# Minibinder mutations on a helical face of Bartonella TsaB

The binder covers a mostly helical surface of TsaB, the dimerization subunit (type 1) of the tRNA (adenosine(37)-N6)-threonylcarbamoyltransferase complex from an unclassified Bartonella. Small and hydrophobic side chains make up much of this patch, with charged ones around them. The 93-residue minibinder meets it mainly through its third and fourth helices. All structures and outcomes here come from computer predictions, and none from experiments.

Target sequence: MTLLIIDTATRLSATALFDGDTCLVFDTNPLEKSPAEHLMQQIETIMEKADKSFTDIDRIIVNTGPGSFTGIRIGVSAARGFGLALNKPVIGISLLEAKAFSLRNSQYAISIIEEGHGGTLMAQHFNAAGSQLTPAYTANADDIRKNLMGEILMSGSGAANIKSPLIAARKSPQYFEILQSLAVLGEQKSPQEALPTPIYMRPPDAKPQVGFALPRI

Starting binder: MRRGRQDPALVREEDLSFDIVDVLKIFVEVVKDPGMENYEEKKEELKEEMKKLKKESPLILFKVVMKEIDPLLEKLNEEQSDELFEFLDDVFS

The predicted pose of the binder on its target:
């Protein structure tokens, strides 16, 4: 299965072609001022380098965040646009899930803590196999600490804010491992189970809205 | 339209691209004035118009949107950008 990977949720503009779990080509650049134009150029370049036609793509996989707000929205829009234009499934995978999957199969449960906008933390907890135990949620460090169970492998940009005797290890996956996790998860998931919906931080009193509504303004 | 076109299909592609750009630009002007009379109705009208253009060619719609979106976003604040992305999410669904 040929997979197109789009990740503009981090500080990078990244795209890749995979055949199953094998990376054919990938390209990463700093997220630019004109991110949609640069992303489209990157995709054309990797398709040419891999000697692939757009009709060869079986699925489009996109990182839904958390991360750069504008970057996530452009990446998701590009992925949905490709899915529409090619009549192919679009799979959304969160950064939290991709990181947890890359850290799977240690002896420890996995907690991914990402620092969000305004210093809020987003957390998600996974078993040792990388399967989610909770949905992603926002909280302060004290509340996250209270939710830790068993011995924990902790990771993510917000992990340093959490201190607990339950933390047995701390580890950051290499970026390529995140891309590979997106590909493996994106091939495994049903399109109906993994919709390409942006993940954003919800303030306690904000109205729930898909695709916009930052923390309460 | 442009006089360099020789193929009727290429004439429609250029016309379709122009129509899509027009809808995007009008939508940007609408979300910059949320106090206007019939604001929600105008947004819905533009959405329906874009869905008609989508039916002609999803590929051309996608290409034009990705070509135009960066400069359009530069003209918008965060709340207005949210409106544009919500519009695109619905159109691309």
């Amino acid at each position: 299965m040929t997979l197109l990977i789009i990740d503009t949720a981090t500080r990078l503009s990244a795209t890749a072609l995979f055949d199953g779990d094998t990376c054919l080509v990938f390209d990463t650049n700093p997220l630019e001022k004109s991110p949609a134009e640069h992303l489209m150029q990157q995709i054309e370049t990797i398709m040419e380098k891999a000697d692939k036609s757009f009709t060869d793509i079986d699925r489009i996989i996109v990182n839904t965040g958390p991360g750069s707000f504008t970057g996530i929205r452009i990446g998701v829009s590009a992925a949905r646009g490709f899915g529409l234009a090619l009549n192919k499934p679009v799979i959304g995978i969160s950064l939290l899930e991709a990181k947890a999957f890359s850290l799977r199969n240690s002896q420890y449960a996995i907690s991914i803590i990402e620092e969000g906008h305004g210093g809020t933390l987003m957390a998600q907890h996974f078993n040792a196999a990388g399967s989610q135990l909770t949905p992603a949620y926002t909280a302060n460090a004290d509340d996250i600490r209270k939710n830790l169970m068993g011995e924990i492998l902790m990771s993510g940009s917000g992990a340093a804010n959490i201190k607990s005797p339950l933390i047995a290890a701390r580890k950051s996956p290499q970026y390529f491992e995140i891309l590979q996790s997106l590909a493996v998860l994106g091939e495994q998931k049903s399109p109906q189970e993994a919709l390409p919906t942006p993940i954003y931080m919800r303030p306690p009193d904000a109205k729930p809205q898909v695709g916009f509504a930052l923390p309460r303004i | 339209m442009r006089r360099g076109r020789q193929d009727p299909a290429l004439v429609r592609e250029e016309d379709l691209s122009f129509d899509i750009v027009d809808v995007l630009k009008i939508f940007v002007e609408v979300v910059k004035d949320p106090g206007m009379e019939n604001y929600e109705e105008k947004k819905e009208e533009l959405k329906e118009e874009m869905k008609k253009l989508k039916k002609e060619s999803p590929l051309i719609l996608f290409k034009v949107v990705m070509k135009e979106i960066d400069p359009l976003l530069e003209k918008l604040n965060e709340e207005q950008s949210d409106e544009l992305f919500e519009f695109l999410d619905d159109v691309f669904s």

Each trial applies one or more mutations to the parent sequence, meaning the best binder found up to that point, and is judged against it.

## Trial 1: E86D

E86, in binder helix 4, only grazes the target's R73. Compared with the parent sequence, E86D produces tighter predicted binding, and it is carried forward.

D86 forms a salt bridge with R73, while binder L59 loses its contact with target A85. Aspartate has the same charge as glutamate with one carbon less, which probably holds the carboxylate in a better place to meet the arginine.

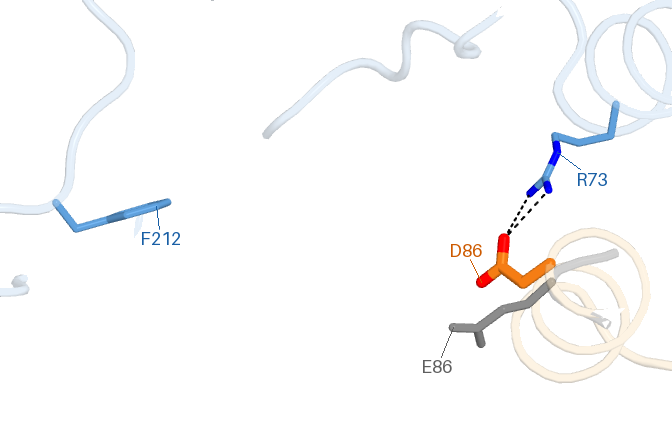
E86D near target R73 and F212, with the old side chain in gray, the new one in orange and target residues in blue. Dashes in these pictures mark polar contacts in a single prediction; only those that persist from model to model count as bonds in the text.

## Trial 2: F62L and D82E

F62, in binder helix 3, rests against target M40, A78, G81 and F82. D82, in helix 4, lies against target F69 and forms a salt bridge with R73. It would seem that F62L with D82E leaves predicted affinity higher, and both enter the parent sequence.

L62 keeps only G81 and F82, and E82 keeps F69 but gives up the salt bridge. Elsewhere, binder P58 and L59 reach target A85 and binder M66 gains a backbone hydrogen bond with target E37. Binder D70 moves away from the like charge of E37, and binder L73 leaves target I74. A smaller residue at 62 may let helix 3 settle more closely, though neither mutation can be credited alone.

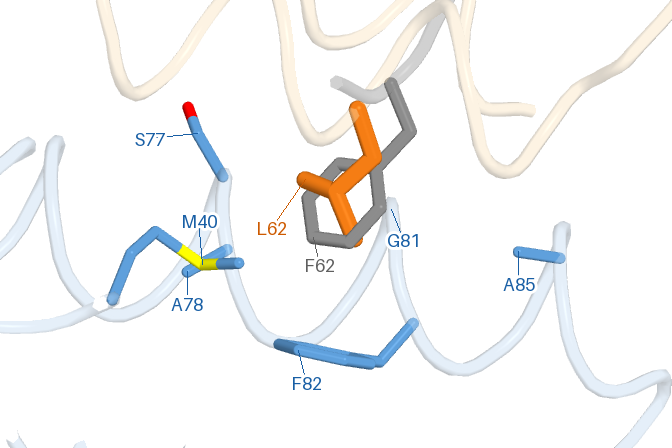
F62L beside target M40, S77, A78, G81, F82 and A85.

## Trial 3: K55I

K55, in binder helix 3, has no lasting contact with the target at this stage. Against the parent sequence, K55I comes out roughly equivalent in the prediction and is not kept.

I55 makes no lasting contact either, which probably explains why trading a charge for a branched hydrophobic group matters so little.

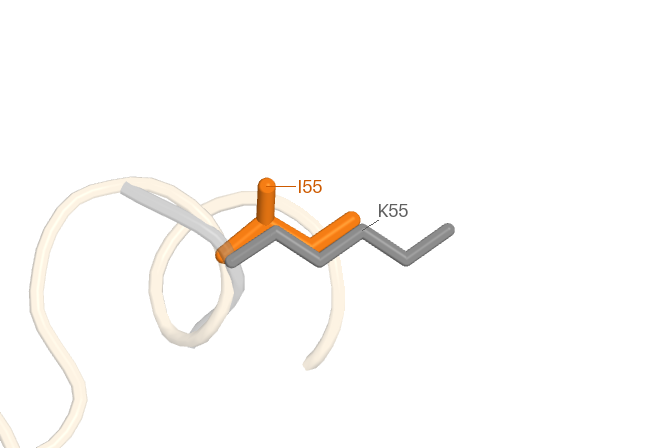
K55I, with no target residue near enough to draw.

## Trial 4: K55I and L76M

K55I returns alongside L76M, in a binder loop. Neither original residue holds a stable contact with the target. The pair presumably makes the binder far inferior to the parent sequence in predicted binding, and it is dropped.

Both new residues also stay clear of the target, and the only added contact is between binder L62 and target M40. Since K55I alone is neutral, suspicion falls on L76M or on the combination. The contacts do not explain the loss.

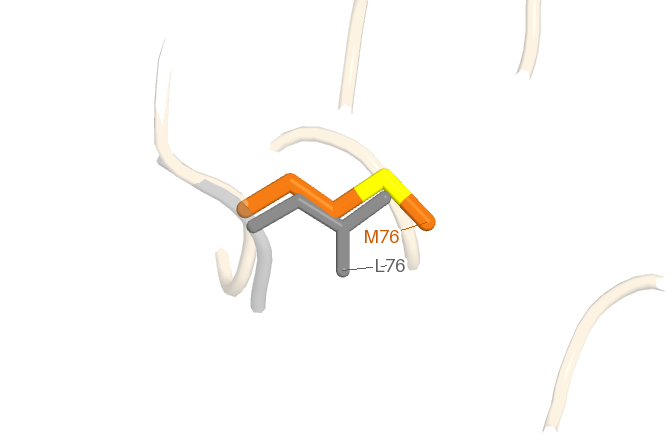
L76M, with no target residue within drawing range.

## Trial 5: V11F

V11 sits in a loop near the binder's N-terminus and does not engage the target consistently. If the binder undergoes V11F, its complex is expected to form about as readily as before, so the parent sequence stands.

F11 finds no regular partner on the target, so the aromatic ring appears to add nothing to the interface.

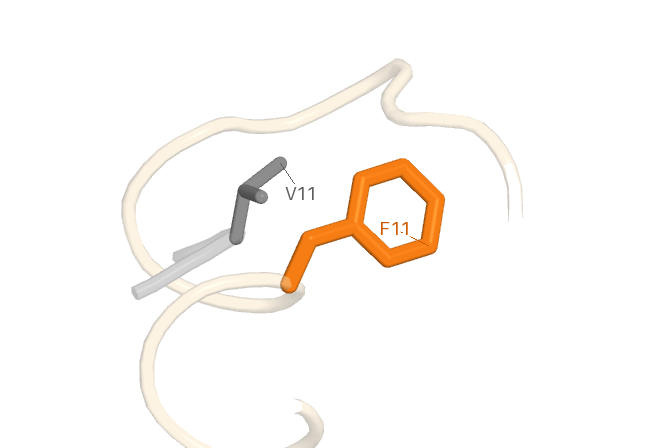
V11F, shown without target residues because none lies close enough.

## Trial 6: L62K

Binder L62 lies against target G81 and F82. Compared with the parent sequence, L62K produces much looser predicted binding and is discarded.

The variant cannot be placed reliably on the target, so there are no new contacts to read. Glycine and phenylalanine side chains offer nothing to pair with a charge, and burying lysine there would cost it its surrounding water. Both leucine and phenylalanine dock at this position, which suggests that it needs a hydrophobic residue.

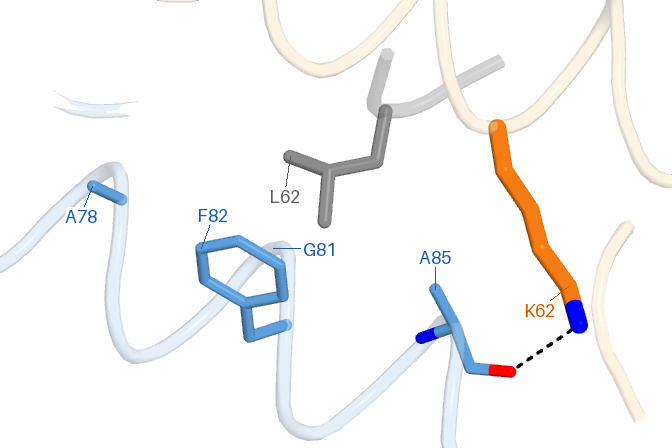
L62K with target A78, G81, F82 and A85.

## Trial 7: P58M, E68M and L88V

In binder helix 3, P58 contacts target L84 and A85, while E68 has no persistent partner on the target. L88, in helix 4, just brushes target S77. Together, P58M, E68M and L88V seem to leave modelled affinity higher, and all three join the parent sequence.

M58 covers the same residues as proline, M68 stays off the target, and V88 still only brushes S77. The changes lie mostly nearby: binder K55 reaches target L86, and binder L59 adds target F54 and F82. Binder K54 loses target L84, and binder M66 loses target A36 and the hydrogen bond with E37. Replacing proline may let the start of helix 3 fit this hydrophobic patch better, but no variant isolates that effect.

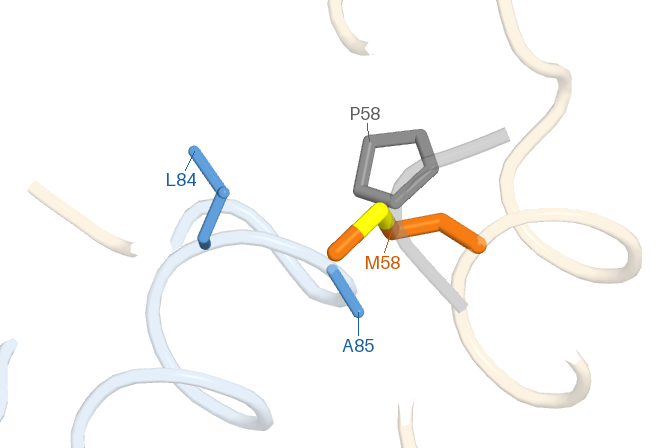
P58M next to target L84 and A85.

## Trial 8: F85Y

F85, in binder helix 4, nestles against target F69, R73 and I74 and makes a backbone hydrogen bond to R73. Against the parent sequence, F85Y is predicted to bind worse, so phenylalanine stays.

Y85 retains its contacts with R73 and I74 but loses F69, and binder I69 comes away from target A36. The only chemical difference is a hydroxyl, whose bulk and polarity probably push the ring out of a snug, largely nonpolar site.

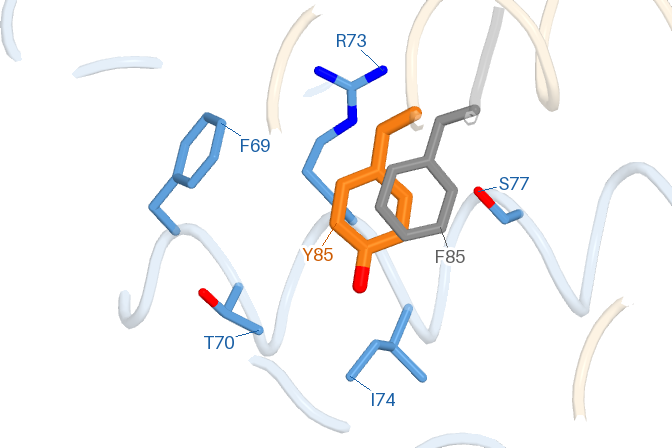
F85Y among target F69, T70, R73, I74 and S77.

## Trial 9: A9V, E82D and F85Y

A9, in a binder loop, is in marginal contact with target E44. Binder E82 leans on target F69, and binder F85 sits against target F69, R73 and I74. A9V, E82D and F85Y presumably make the binder inferior to the parent sequence in computed binding, and none is retained.

V9 remains marginal, D82 recovers the salt bridge with target R73, and Y85 again loses F69. The binder shifts, so that its M66 replaces its I69 against target A36. Binder E78 pairs with target R202, while binder E79 approaches the like charge of target D205. F85Y is unfavorable alone and may account for the result, which the added salt bridges do not rescue.

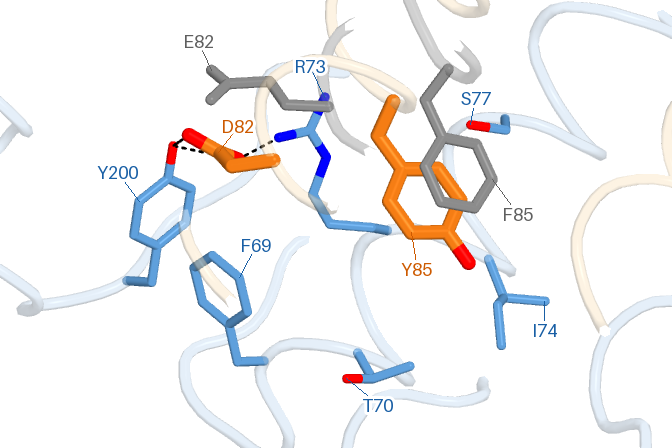
F85Y and E82D with target F69, T70, R73, I74, S77 and Y200.

## Trial 10: E82D and F92N

Binder E82 touches target F69, and F92, near the end of helix 4, lies over target R80 and G81. With E82D and F92N, the complex is expected to form less readily, and the parent sequence is unchanged.

D82 keeps F69 and again pairs with target R73, and N92 touches target R80, G81 and L84. The binder moves, bringing its M66 onto target A36 and its E78 into a salt bridge with target R202. A small polar amide may cover the flat surface at glycine less well than a ring does. However, E82D is in both this trial and the previous one, so it may share responsibility.

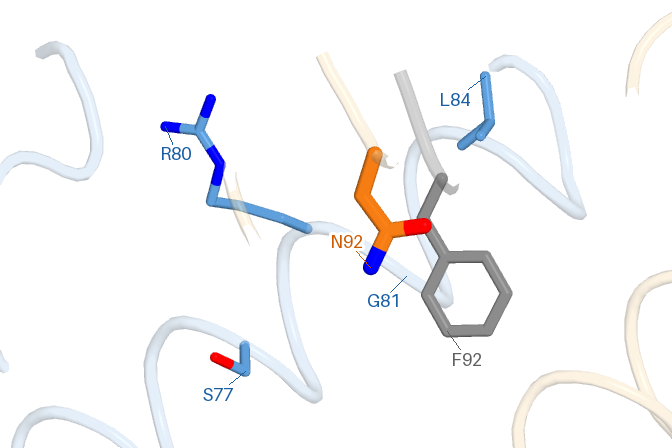
F92N beside target S77, R80, G81 and L84.

## Trial 11: L59A and K63F

In binder helix 3, L59 fits among target F54, F82, A85 and L86, and K63 lies along target E44 in a salt bridge. Compared with the parent sequence, L59A with K63F produces looser predicted binding, and both are set aside.

A59 barely reaches A85, and binder K55 loses target L86. F63 contacts target M40, E44 and F82 but cannot form a salt bridge. The new ring apparently fails to make up for the vacated hydrophobic site and the lost charge pair, whose separate costs are unknown.

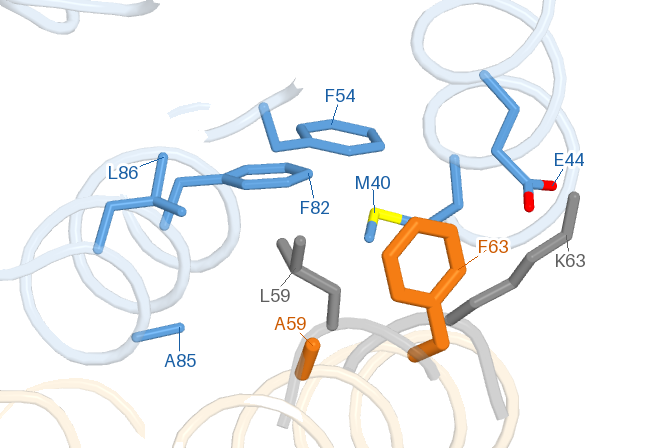
K63F and L59A with target M40, E44, F54, F82, A85 and L86.

## Trial 12: K67L

K67, in binder helix 3, rests on target E37 without forming a salt bridge. It would seem that K67L leaves predicted affinity about where it was, so lysine remains.

L67 also rests on E37, although the binder's placement changes. The contact probably relies on the carbon portion of the side chain, which either residue can supply.

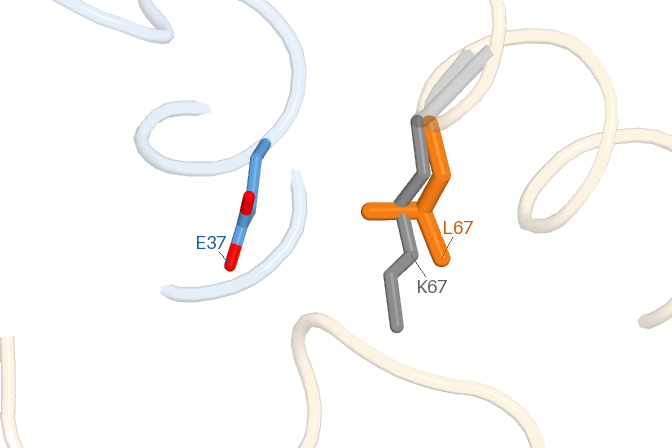
K67L next to target E37.

## Trial 13: L59K

Binder L59 occupies the patch formed by target F54, F82, A85 and L86. Against the parent sequence, L59K comes out worse in the prediction and is not adopted.

K59 only skims F54, A85 and L86 and loses F82. Binder K55 also leaves target L86, and binder K63 no longer lies along target E44. Lysine is long enough, but its charged tip likely favors water. As with alanine in trial 11, the patch is left poorly filled.

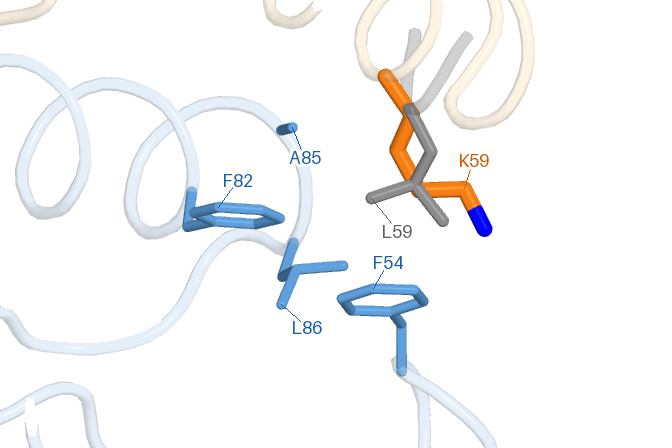
L59K near target F54, F82, A85 and L86.

## Trial 14: D70N and F85E

D70, in binder helix 3, touches target S34 and A36 and hydrogen bonds to the backbone of A36 and E37, despite the nearby negative charge of E37. Binder F85 lies against target F69, R73 and I74. D70N with F85E presumably makes the binder far inferior to the parent sequence in predicted binding, and neither is kept.

No dependable binding arrangement emerges. Aspartate suits the backbone NH groups exposed at the start of a helix, and asparagine may hold them more weakly. Glutamate at 85 puts a charge where even tyrosine is disfavored. Either mutation, or both, could be responsible.

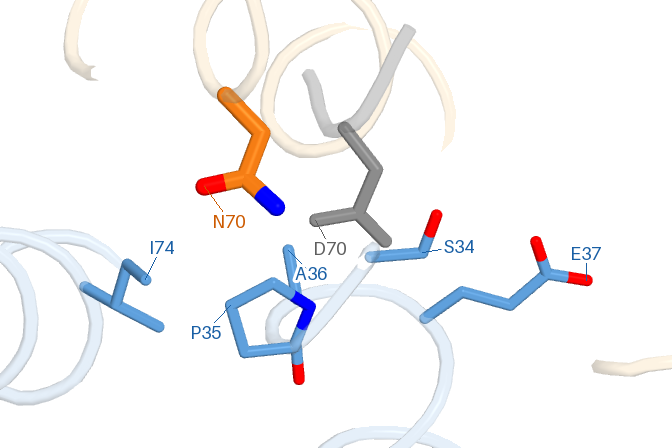
D70N with target S34, P35, A36, E37 and I74.

## Trial 15: L62A, M66E and F92Q

In the parent sequence, L62 contacts target M40, G81 and F82, M66 spans target M40, I74, S77 and A78, and F92 covers target R80 and G81. If the binder undergoes L62A, M66E and F92Q, its complex is expected to form far less readily, so the set is rejected.

The prediction again settles on no trustworthy placement. The mutations shrink one hydrophobic side chain, put a charge in place of another and make the third polar. This probably strips away much of the nonpolar interface, although their individual effects cannot be separated.

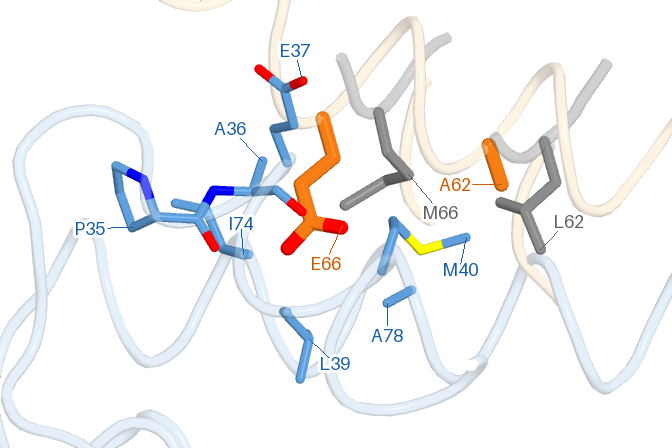
M66E and L62A, laid onto the earlier design's pose, with target P35, A36, E37, L39, M40, I74 and A78.

## The final binder

The best design overall comes from trial 7 and carries P58M, F62L, E68M, D82E, E86D and L88V. It is predicted to bind far better than the starting binder, and its interface is modelled with confidence.

Final binder: MRRGRQDPALVREEDLSFDIVDVLKIFVEVVKDPGMENYEEKKEELKEEMKKLKKESMLILLKVVMKMIDPLLEKLNEEQSEELFDFVDDVFS

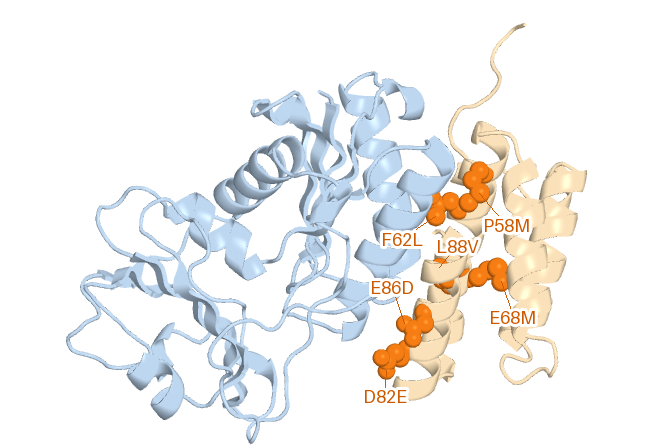
The final complex, with the target in pale blue, the binder in pale orange and side chains that differ from the start as orange spheres.

## What this target wants from a binder

The predictions favor a hydrophobic stripe along binder helix 3, with M58 on target L84 and A85, L59 among target F54, F82, A85 and L86, L62 over target G81 and F82, and M66 between target M40 and I74. On helix 4, they favor phenylalanine at 85 against target F69, R73 and I74. Keeping F92 over target R80 and G81 also looks preferable, though it is only changed in combination.

Charged binder residues complete the modelled interface. D86 and D89 pair with target R73, K63 pairs with target E44, and D70 binds the target backbone at A36 and E37. Of these, only aspartate at 86 is supported by a single mutation. Binder positions 11, 55 and 67 tolerate the hydrophobic replacements tried singly, without gain.

The predictions argue most directly against lysine at binder positions 59 and 62 and tyrosine at 85. Combined mutations also warn against shrinking the main hydrophobic side chains or making them polar, and against assuming that a residue away from the target, such as binder L76, is free to change. Extra salt bridges do not guarantee a gain, and the favored designs keep the nonpolar surface well covered.